# Editing a nanobody against a Pleistophoridae glutaredoxin domain

The chemical problem at this site is that small nonpolar surfaces lie among charges of both signs. A proline, a tyrosine, a valine and a leucine share a mostly helical face with several glutamates, an arginine and lysines. A binder has to cover the nonpolar parts without stranding the charged ones away from water or a partner.

The target is a glutaredoxin domain-containing protein from Pleistophoridae, possibly one domain of it: MAEILKTDIFPKINEVKEEKRNILIGFKECPYCVRAEEILELRKIEYVYVYRDKEKELEDEIKKCYGHETYPMIFIDGEFVGGCAELKDRYNC

The starting binder is a 117-residue nanobody: QVQLQESGGGLVQPGGSLRLSCAASGFTDDFDIMRWYRQAPGEEREFVAFISLRLRRTNYADSVKGRFTISRDNGKNTLYLQMNSLKPEDTAVYFCVAMDSNDRDSWGQGTQVTVSS

Predicted starting complex, target first:
């Protein structure tokens, strides 16, 4: 994860981190996005679903900062987790 | 690995209806996300609809919304696509797709739907 100086370059990621937000960025046809939702719902984790291209600056920052270009793009407690596979690893499912 | 077999395709006039079925063998509780895709000649496969039993949710491509209905039977072994108000542009091979608990997709062989006057 980027240090404070590196996060100055990524203001949208900083905002998510500071607010400790749970965010899933995805699209309606995406089965991995649906799977990620199922995992979060089972764990009773509240999150905001952001449809792709609705927060383009954040998506661009995610690509630049983490090299993650596929959906879903997931933050938990302000930390970038990755996609569906990484979310499954986090919750052992 | 789940095995999927579609049926119910055929020739129908514009404005008509068809009901596609997808029979799953080897199905377990692991298969809660199922979809329909379609492919017209010379085109890429196009998403049509999905159903998630766990989320109790369905979604549809804009081109079929209000005309098509995805559903599953009580035993969860059969996926359906009810297609109403069919148009020539719905002509395609329709594929059933099931996603297992390891996020691997299994595809059926497809069933032809032809909408022509």
């Amino acid at each position: 994860m980027a240090e404070i100086l590196k996060t100055d370059i990524f203001p949208k990621i900083n905002e998510v981190k500071e607010e400790k937000r749970n965010i899933l960025i995805g699209f309606k046809e995406c089965p991995y996005c649906v799977r990620a939702e199922e995992i979060l719902e089972l764990r009773k984790i509240e999150y905001v679903y952001v449809y792709r291209d609705k927060e383009k600056e954040l998506e661009d920052e995610i690509k630049k900062c983490y090299g993650h270009e596929t959906y879903p793009m997931i933050f938990i407690d302000g930390e970038f987790v990755g996609g569906c596979a990484e979310l499954k690893d986090r919750y052992n499912c | 690995q789940v095995q999927l077999q579609e049926s119910g395709g055929g020739l129908v006039q514009p404005g008509g209806s068809l009901r596609l079925s997808c029979a799953a063998s080897g199905f377990t509780d692991d298969f809660d996300i199922m979809r329909w895709y379609r492919q017209a000649p010379g085109e890429e496969r196009e998403f049509v609809a999905f159903i998630s039993l766990r989320l109790r949710r369905t979604n549809y491509a804009d081109s079929v919304k209000g005309r098509f209905t995805i559903s599953r039977d009580n035993g969860k072994n059969t996926l359906y696509l009810q297609m109403n108000s069919l148009k020539p542009e719905d002509t395609a091979v329709y594929f059933c797709v099931a996603m297992d608990s390891n996020d691997r997709d299994s595809w059926g062989q497809g069933t032809q739907v032809t909408v022509s006057s």

All structures and binding outcomes here come from computational prediction, not measurement. Each candidate is made from the best design so far, the incumbent, and compared with it. Numbering runs sequentially along each chain rather than by an antibody scheme. Both chains have an Arg35.

## Phenylalanine in place of Arg35

Binder Arg35, in CDR1, rests against target Pro31. The candidate with phenylalanine here is predicted to bind worse.

The ring keeps Pro31 and reaches target Val34. Elsewhere, binder Tyr37, Arg57 and Met99 gain contacts, while binder Leu55 leaves target Glu37. A rigid ring may shift the interface, though the contacts do not clearly explain the loss.

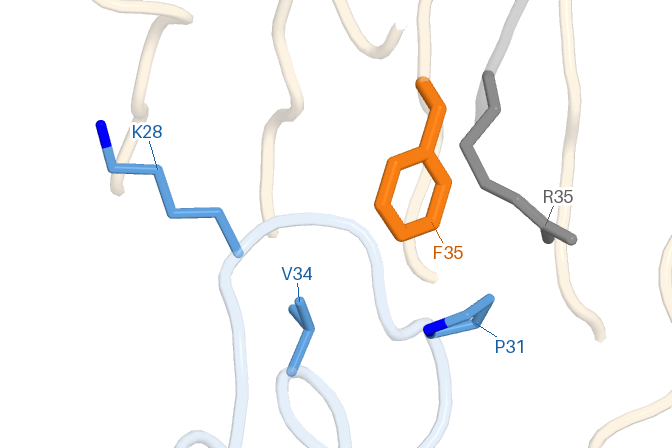
Phenylalanine in place of binder Arg35 near target Lys28, Pro31 and Val34, with the old side chain gray, the new one orange and target residues blue. Dashes in these pictures mark polar contacts in a single prediction; the text follows the consensus of the predictions, so the two can differ.

## Phenylalanine in place of Ile33

Binder Ile33, in CDR1, fits against Val34, Arg35 and Glu38 on the target helix. Phenylalanine in its place is predicted to be strongly deleterious.

No reliable pose emerges. Both residues are hydrophobic, so shape is the likely problem: a broad ring may not fit where a compact, branched chain does.

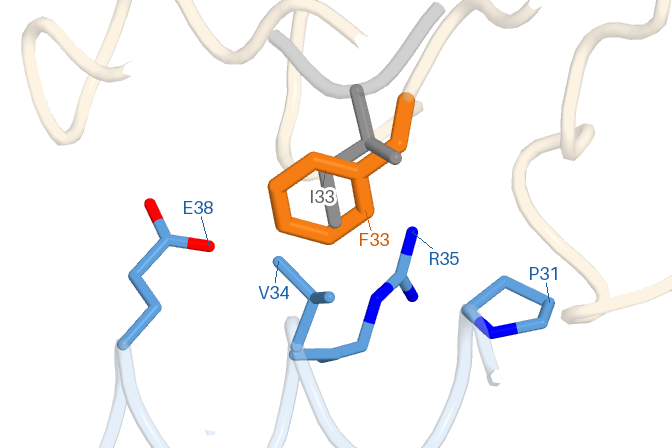
Phenylalanine in place of binder Ile33, with target Pro31, Val34, Arg35 and Glu38.

## Glycine in place of Arg35

This edit removes the binder side chain that lies on target Pro31. The result is a much poorer predicted binder.

The complex cannot be modelled with confidence. Arginine's long stem probably supplies packing that glycine cannot, and the phenylalanine's smaller penalty suggests that bulk replaces part of it.

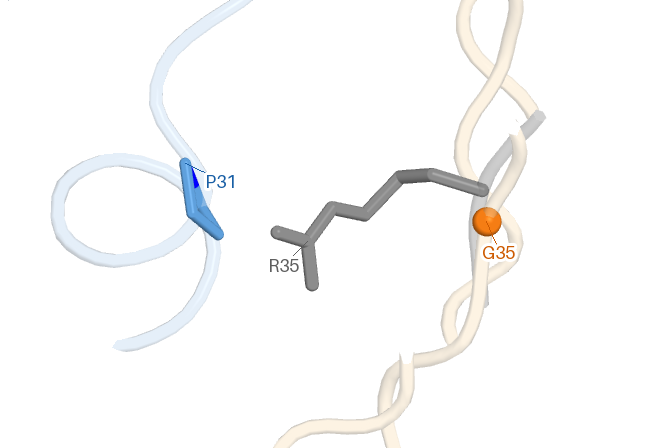
Glycine in place of binder Arg35, beside target Pro31.

## Valine in place of Met99

Binder Met99, in CDR3, lies against target Pro31 and Tyr32. With valine there, the candidate is predicted to bind far worse.

Its placement on the target is uncertain. Methionine is long and flexible enough to follow two neighbouring rings, whereas valine branches near the backbone and probably falls short.

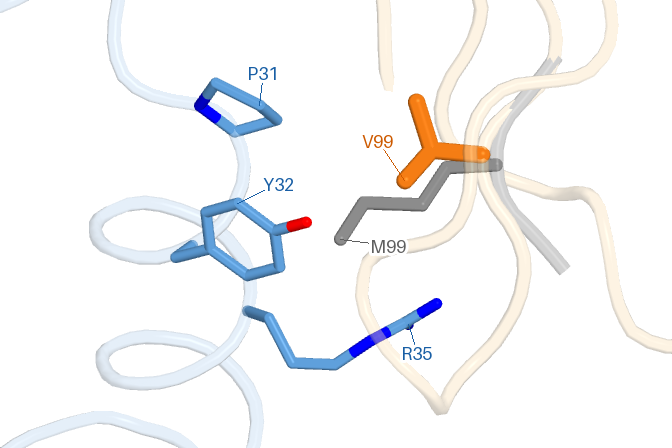
Valine in place of binder Met99, laid onto the earlier design's pose, with target Pro31, Tyr32 and Arg35.

## Aspartate in place of Asn59

Binder Asn59, in CDR2, only grazes target Lys28. Aspartate here is predicted to be beneficial, and this candidate becomes the incumbent.

Asp59 sits more firmly against Lys28. The two side chains are nearly the same shape, so attraction to the lysine's positive charge is a plausible cause, although the model shows no salt bridge between them.

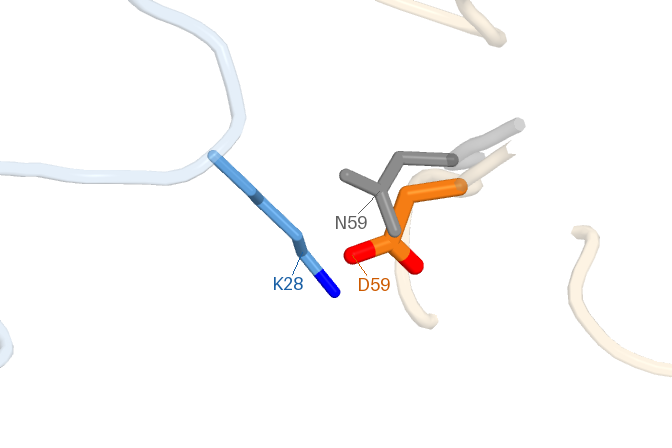
Aspartate in place of binder Asn59, beside target Lys28.

## Isoleucine in place of Arg57

Binder Arg57, in CDR2, forms a salt bridge with target Glu37. Putting isoleucine there is predicted to be very harmful.

The prediction settles on no dependable pose. Isoleucine has neither the reach nor the charge to pair with Glu37, and probably leaves that carboxylate without a partner.

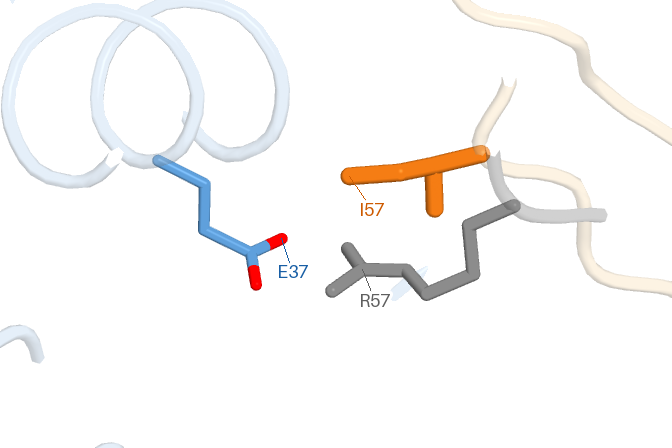
Isoleucine in place of binder Arg57, near target Glu37.

## Glycine in place of Ser101 and arginine in place of Asn102

In the binder's CDR3, Ser101 makes a backbone hydrogen bond to target Lys88, which Asn102 merely brushes. Together the edits are predicted to be neutral, and neither is kept.

Gly101 retains the hydrogen bond, and Arg102 remains at the fringe of Lys88. Neither side chain seems to contribute much, as expected when the main contact runs through the backbone.

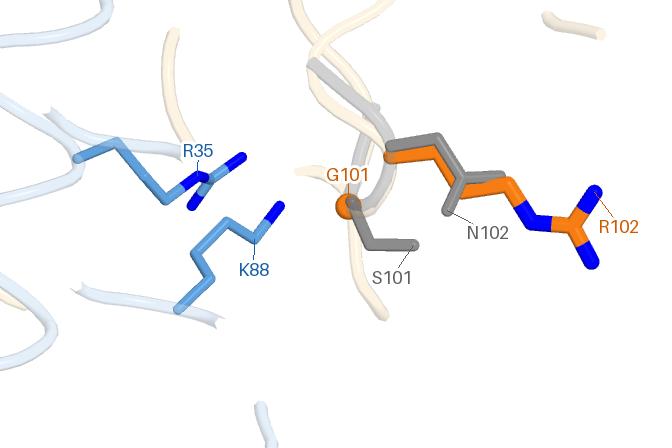
Glycine and arginine in place of binder Ser101 and Asn102, with target Arg35 and Lys88.

## Tyrosine in place of Asp32

Binder Asp32, in CDR1, makes a salt bridge with target Arg35 but also sits near the like charge of target Glu38. The tyrosine candidate is predicted to bind about as well as the incumbent, which stays.

Tyr32 on the binder finds no lasting contact. An attraction and a repulsion disappear together and may roughly cancel.

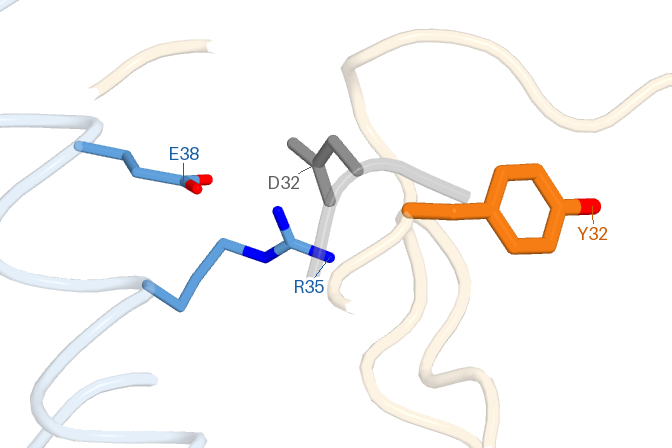
Tyrosine in place of binder Asp32, with target Arg35 and Glu38.

## Leucine in place of Phe50

Binder Phe50, in CDR2, presses on target Val34. Leucine gives a better predicted binder and joins Asp59 in the incumbent.

Leu50 touches the same valine, so contacts alone do not explain the gain. A smaller, more adaptable hydrophobic chain may let the surfaces settle together more closely.

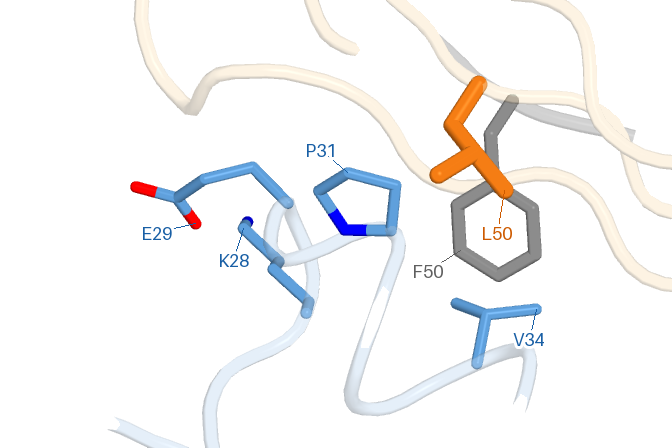
Leucine in place of binder Phe50, with target Lys28, Glu29, Pro31 and Val34.

## Lysine in place of Arg57 and tyrosine in place of Asp59

Binder Arg57 pairs with target Glu37, and binder Asp59 lies against target Lys28. The double edit is predicted to be harmless but brings no gain, so it is dropped.

Lys57 preserves the salt bridge, which, beside the isoleucine result, suggests that positive charge matters here. Tyr59 covers Lys28 and reaches target Val34. Binder Asp32 gains a salt bridge to target Arg35, while binder Tyr60 loses its backbone hydrogen bond to Lys28. Gains and losses may offset each other.

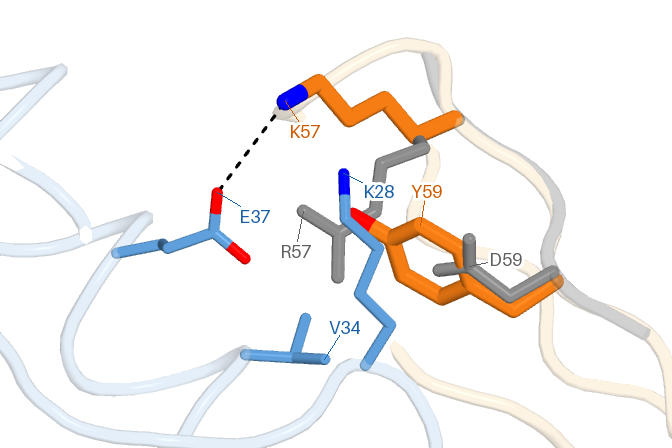
Lysine and tyrosine in place of binder Arg57 and Asp59, with target Lys28, Val34 and Glu37.

## Isoleucine in place of Arg54 and proline in place of Asp100

In the incumbent, binder Arg54 in CDR2 lies on target Glu38 and forms a salt bridge with it, but is close to the positive target Arg35. Binder Asp100, in CDR3, makes a backbone hydrogen bond to that arginine. The pair of edits is predicted to be helpful, and both are carried forward.

Ile54 contacts Glu38 and target Leu42, and Pro100 keeps the backbone bond. Binder Phe31 and Met99 add backbone hydrogen bonds to target Arg35, and binder Asp32 no longer crowds Glu38. Hydrophobic packing, less repulsion and a stiffer CDR3 could all contribute, but neither edit can be credited alone.

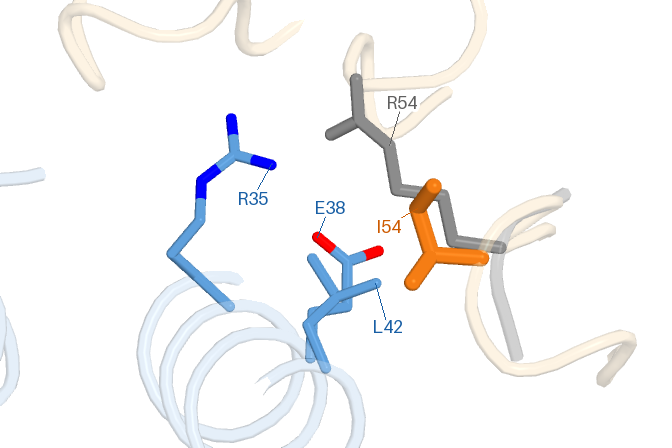
Isoleucine in place of binder Arg54, with target Arg35, Glu38 and Leu42.

## Histidine in place of Ile54

Binder Ile54 spans target Glu38 and Leu42. With histidine there, the candidate is predicted to bind worse.

His54 keeps Glu38 but loses Leu42. Binder Phe31 gives up its backbone bond to target Arg35, and binder Asp32 again pairs with that arginine while approaching Glu38. A hydrophobic side chain that reaches Leu42 appears to suit this position better than a polar ring.

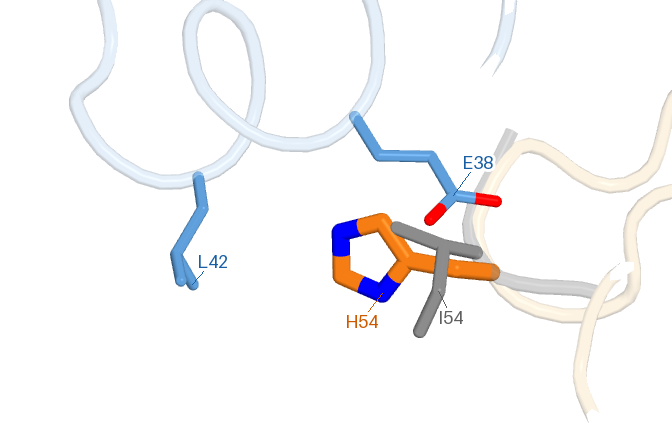
Histidine in place of binder Ile54, with target Glu38 and Leu42.

## Lysine in place of Leu50

Binder Leu50 covers target Val34. Lysine in its place is predicted to be severely deleterious.

No trustworthy pose results. Leucine and phenylalanine both offer the valine a nonpolar surface, whereas lysine probably brings a charge into a spot with little access to water.

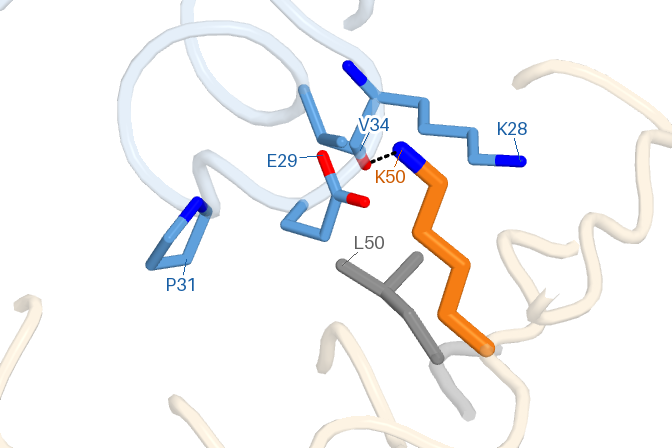
Lysine in place of binder Leu50, with target Lys28, Glu29, Pro31 and Val34.

## Tyrosine in place of Asp103

Binder Asp103, in CDR3, forms salt bridges with target Arg35 and Lys88, and meets target Tyr32 through packing and a backbone hydrogen bond. The tyrosine candidate is a poorer predicted binder.

The new ring lies against target Tyr32, Arg35, Cys84 and Lys88, but the salt bridges and hydrogen bond are gone. Broader packing apparently does not make up for a carboxylate placed between positive groups.

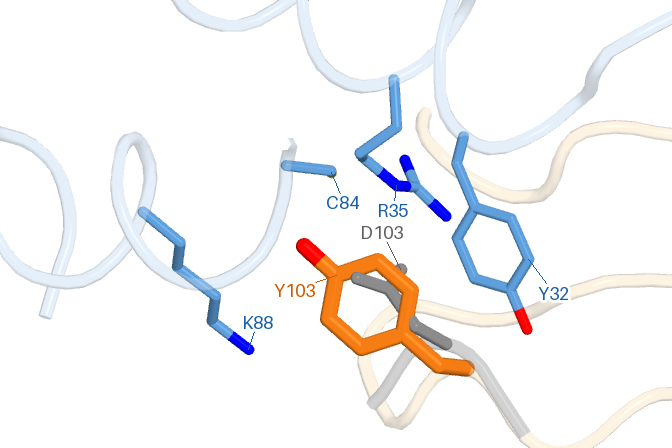
Tyrosine in place of binder Asp103, with target Tyr32, Arg35, Cys84 and Lys88.

## Aspartate in place of Ser52 and leucine in place of Pro100

Binder Ser52, in CDR2, hydrogen-bonds to target Glu38, and the backbone at binder Pro100 bonds to target Arg35. This candidate is predicted to bind much worse.

It has no well-defined pose. Aspartate would replace a hydrogen-bond donor with a negative charge facing Glu38, a likely source of repulsion. Leucine could also disturb CDR3, and the two effects cannot be separated.

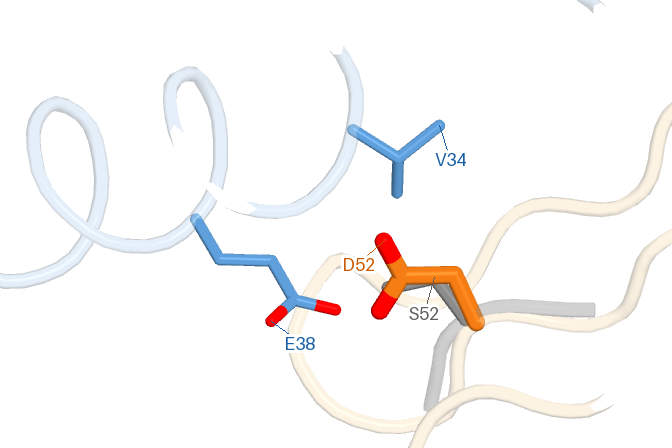
Aspartate in place of binder Ser52, laid onto the earlier design's pose, with target Val34 and Glu38.

## Phenylalanine in place of Leu50 and asparagine in place of Asp59

Binder Leu50 rests on target Val34 and binder Asp59 on target Lys28. Restoring both starting residues is predicted to be very harmful.

Phe50 still meets Val34, but Asn59 makes only glancing contact with Lys28. Binder Phe31 loses its bond to target Arg35, and binder Asp32 is again near target Glu38. The result agrees with the earlier single edits and suggests that Ile54 and Pro100 do not make them redundant.

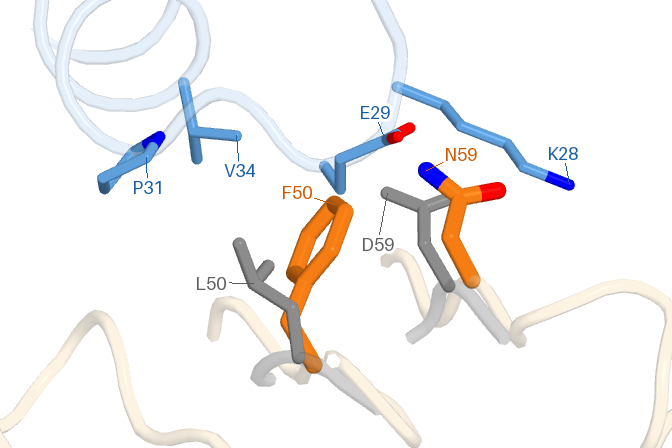
Phenylalanine and asparagine in place of binder Leu50 and Asp59, with target Lys28, Glu29, Pro31 and Val34.

## Serine in place of Arg35 and alanine in place of Pro100

Binder Arg35 lies on target Pro31, while binder Pro100 holds target Arg35 through its backbone. These edits give a far poorer predicted binder.

Ala100 keeps the backbone bond, but Ser35 makes no consistent contact. Target Arg35 loses its bond from binder Phe31 and its packing with binder Met99, and pairs with binder Asp32, which nears target Glu38. The glycine result points to the short side chain at position 35 as a likely cause, though losing proline may contribute.

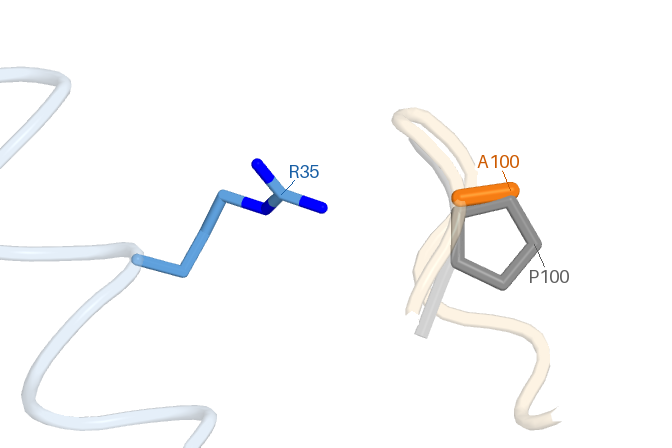
Alanine in place of binder Pro100, beside target Arg35.

## Glutamate in place of Phe31

Binder Phe31, in CDR1, engages target Arg35 through a backbone hydrogen bond. Glutamate is predicted to be neutral here and is not adopted.

Glu31 makes the same bond and adds no salt bridge. That such different residues fare alike suggests the backbone does the work.

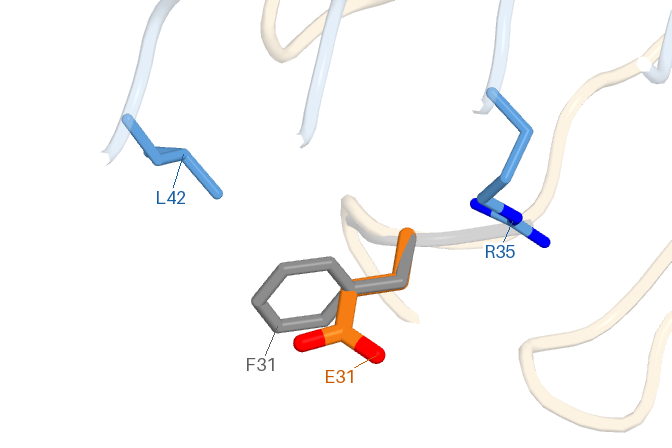
Glutamate in place of binder Phe31, with target Arg35 and Leu42.

## Lysine in place of Leu55

Binder Leu55, in CDR2, lies across target Glu37, Glu38 and Glu41. The lysine candidate is predicted to bind far worse.

Lys55 forms salt bridges with Glu37 and Glu41, yet no longer packs against the latter. Binder Asp59 loses target Lys28, binder Phe31 loses target Arg35, and binder Asp32 pairs with that arginine close to Glu38. Exposed salt bridges often gain little over hydration, and leucine probably fits the glutamates' nonpolar stems better.

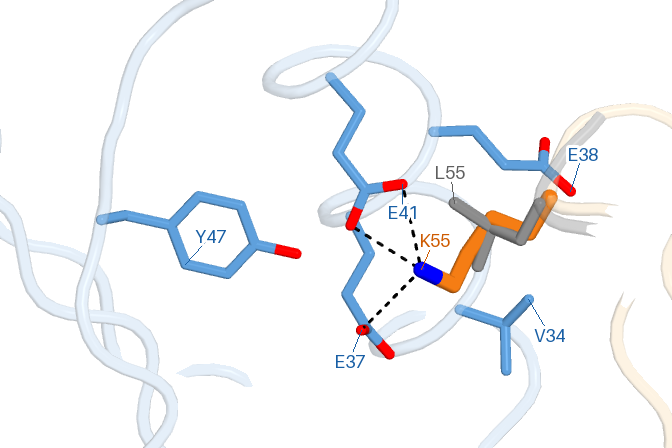
Lysine in place of binder Leu55, with target Val34, Glu37, Glu38, Glu41 and Tyr47.

## The resulting design

The best design overall carries leucine in place of Phe50, isoleucine in place of Arg54, aspartate in place of Asn59 and proline in place of Asp100. It is predicted to bind far better than the starting nanobody, with a confidently modelled interface.

Its sequence is: QVQLQESGGGLVQPGGSLRLSCAASGFTDDFDIMRWYRQAPGEEREFVALISLILRRTDYADSVKGRFTISRDNGKNTLYLQMNSLKPEDTAVYFCVAMPSNDRDSWGQGTQVTVSS

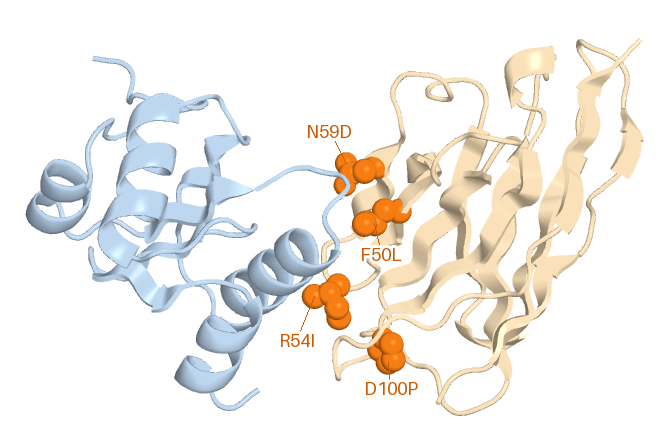
The whole final complex, with the target pale blue, the binder pale orange and the side chains that differ from the start as orange spheres.

## What this target wants from a binder

The predictions favor closely fitted packing over target Pro31, Tyr32 and Val34: isoleucine at binder position 33, leucine at 50, the long methionine at 99 and arginine at 35. Along the acidic stretch of the helix, they favor leucine at 55 and isoleucine at 54, where it reaches target Leu42.

The favored charges are specific: arginine, or probably lysine, at binder 57 for target Glu37, aspartate at 103 for target Arg35 and Lys88, and aspartate at 59 beside target Lys28. Binder Ser52 to Glu38, Tyr60 and Asp62 to Lys28, and Phe47 to target Glu29 persist in the model, but none is tested alone. Binder positions 31, 100 and 101 work through the backbone, and 31, 32, 101 and 102 tolerate the substitutions tried.

The predictions argue against shortening binder residues 35 or 99, placing an aromatic ring at 33, 35 or 50, removing the charge at 57 or 103, and probably adding an acid at 52. They also disfavor lysine at 50 or 55, even where it gains salt bridges with the target's glutamates.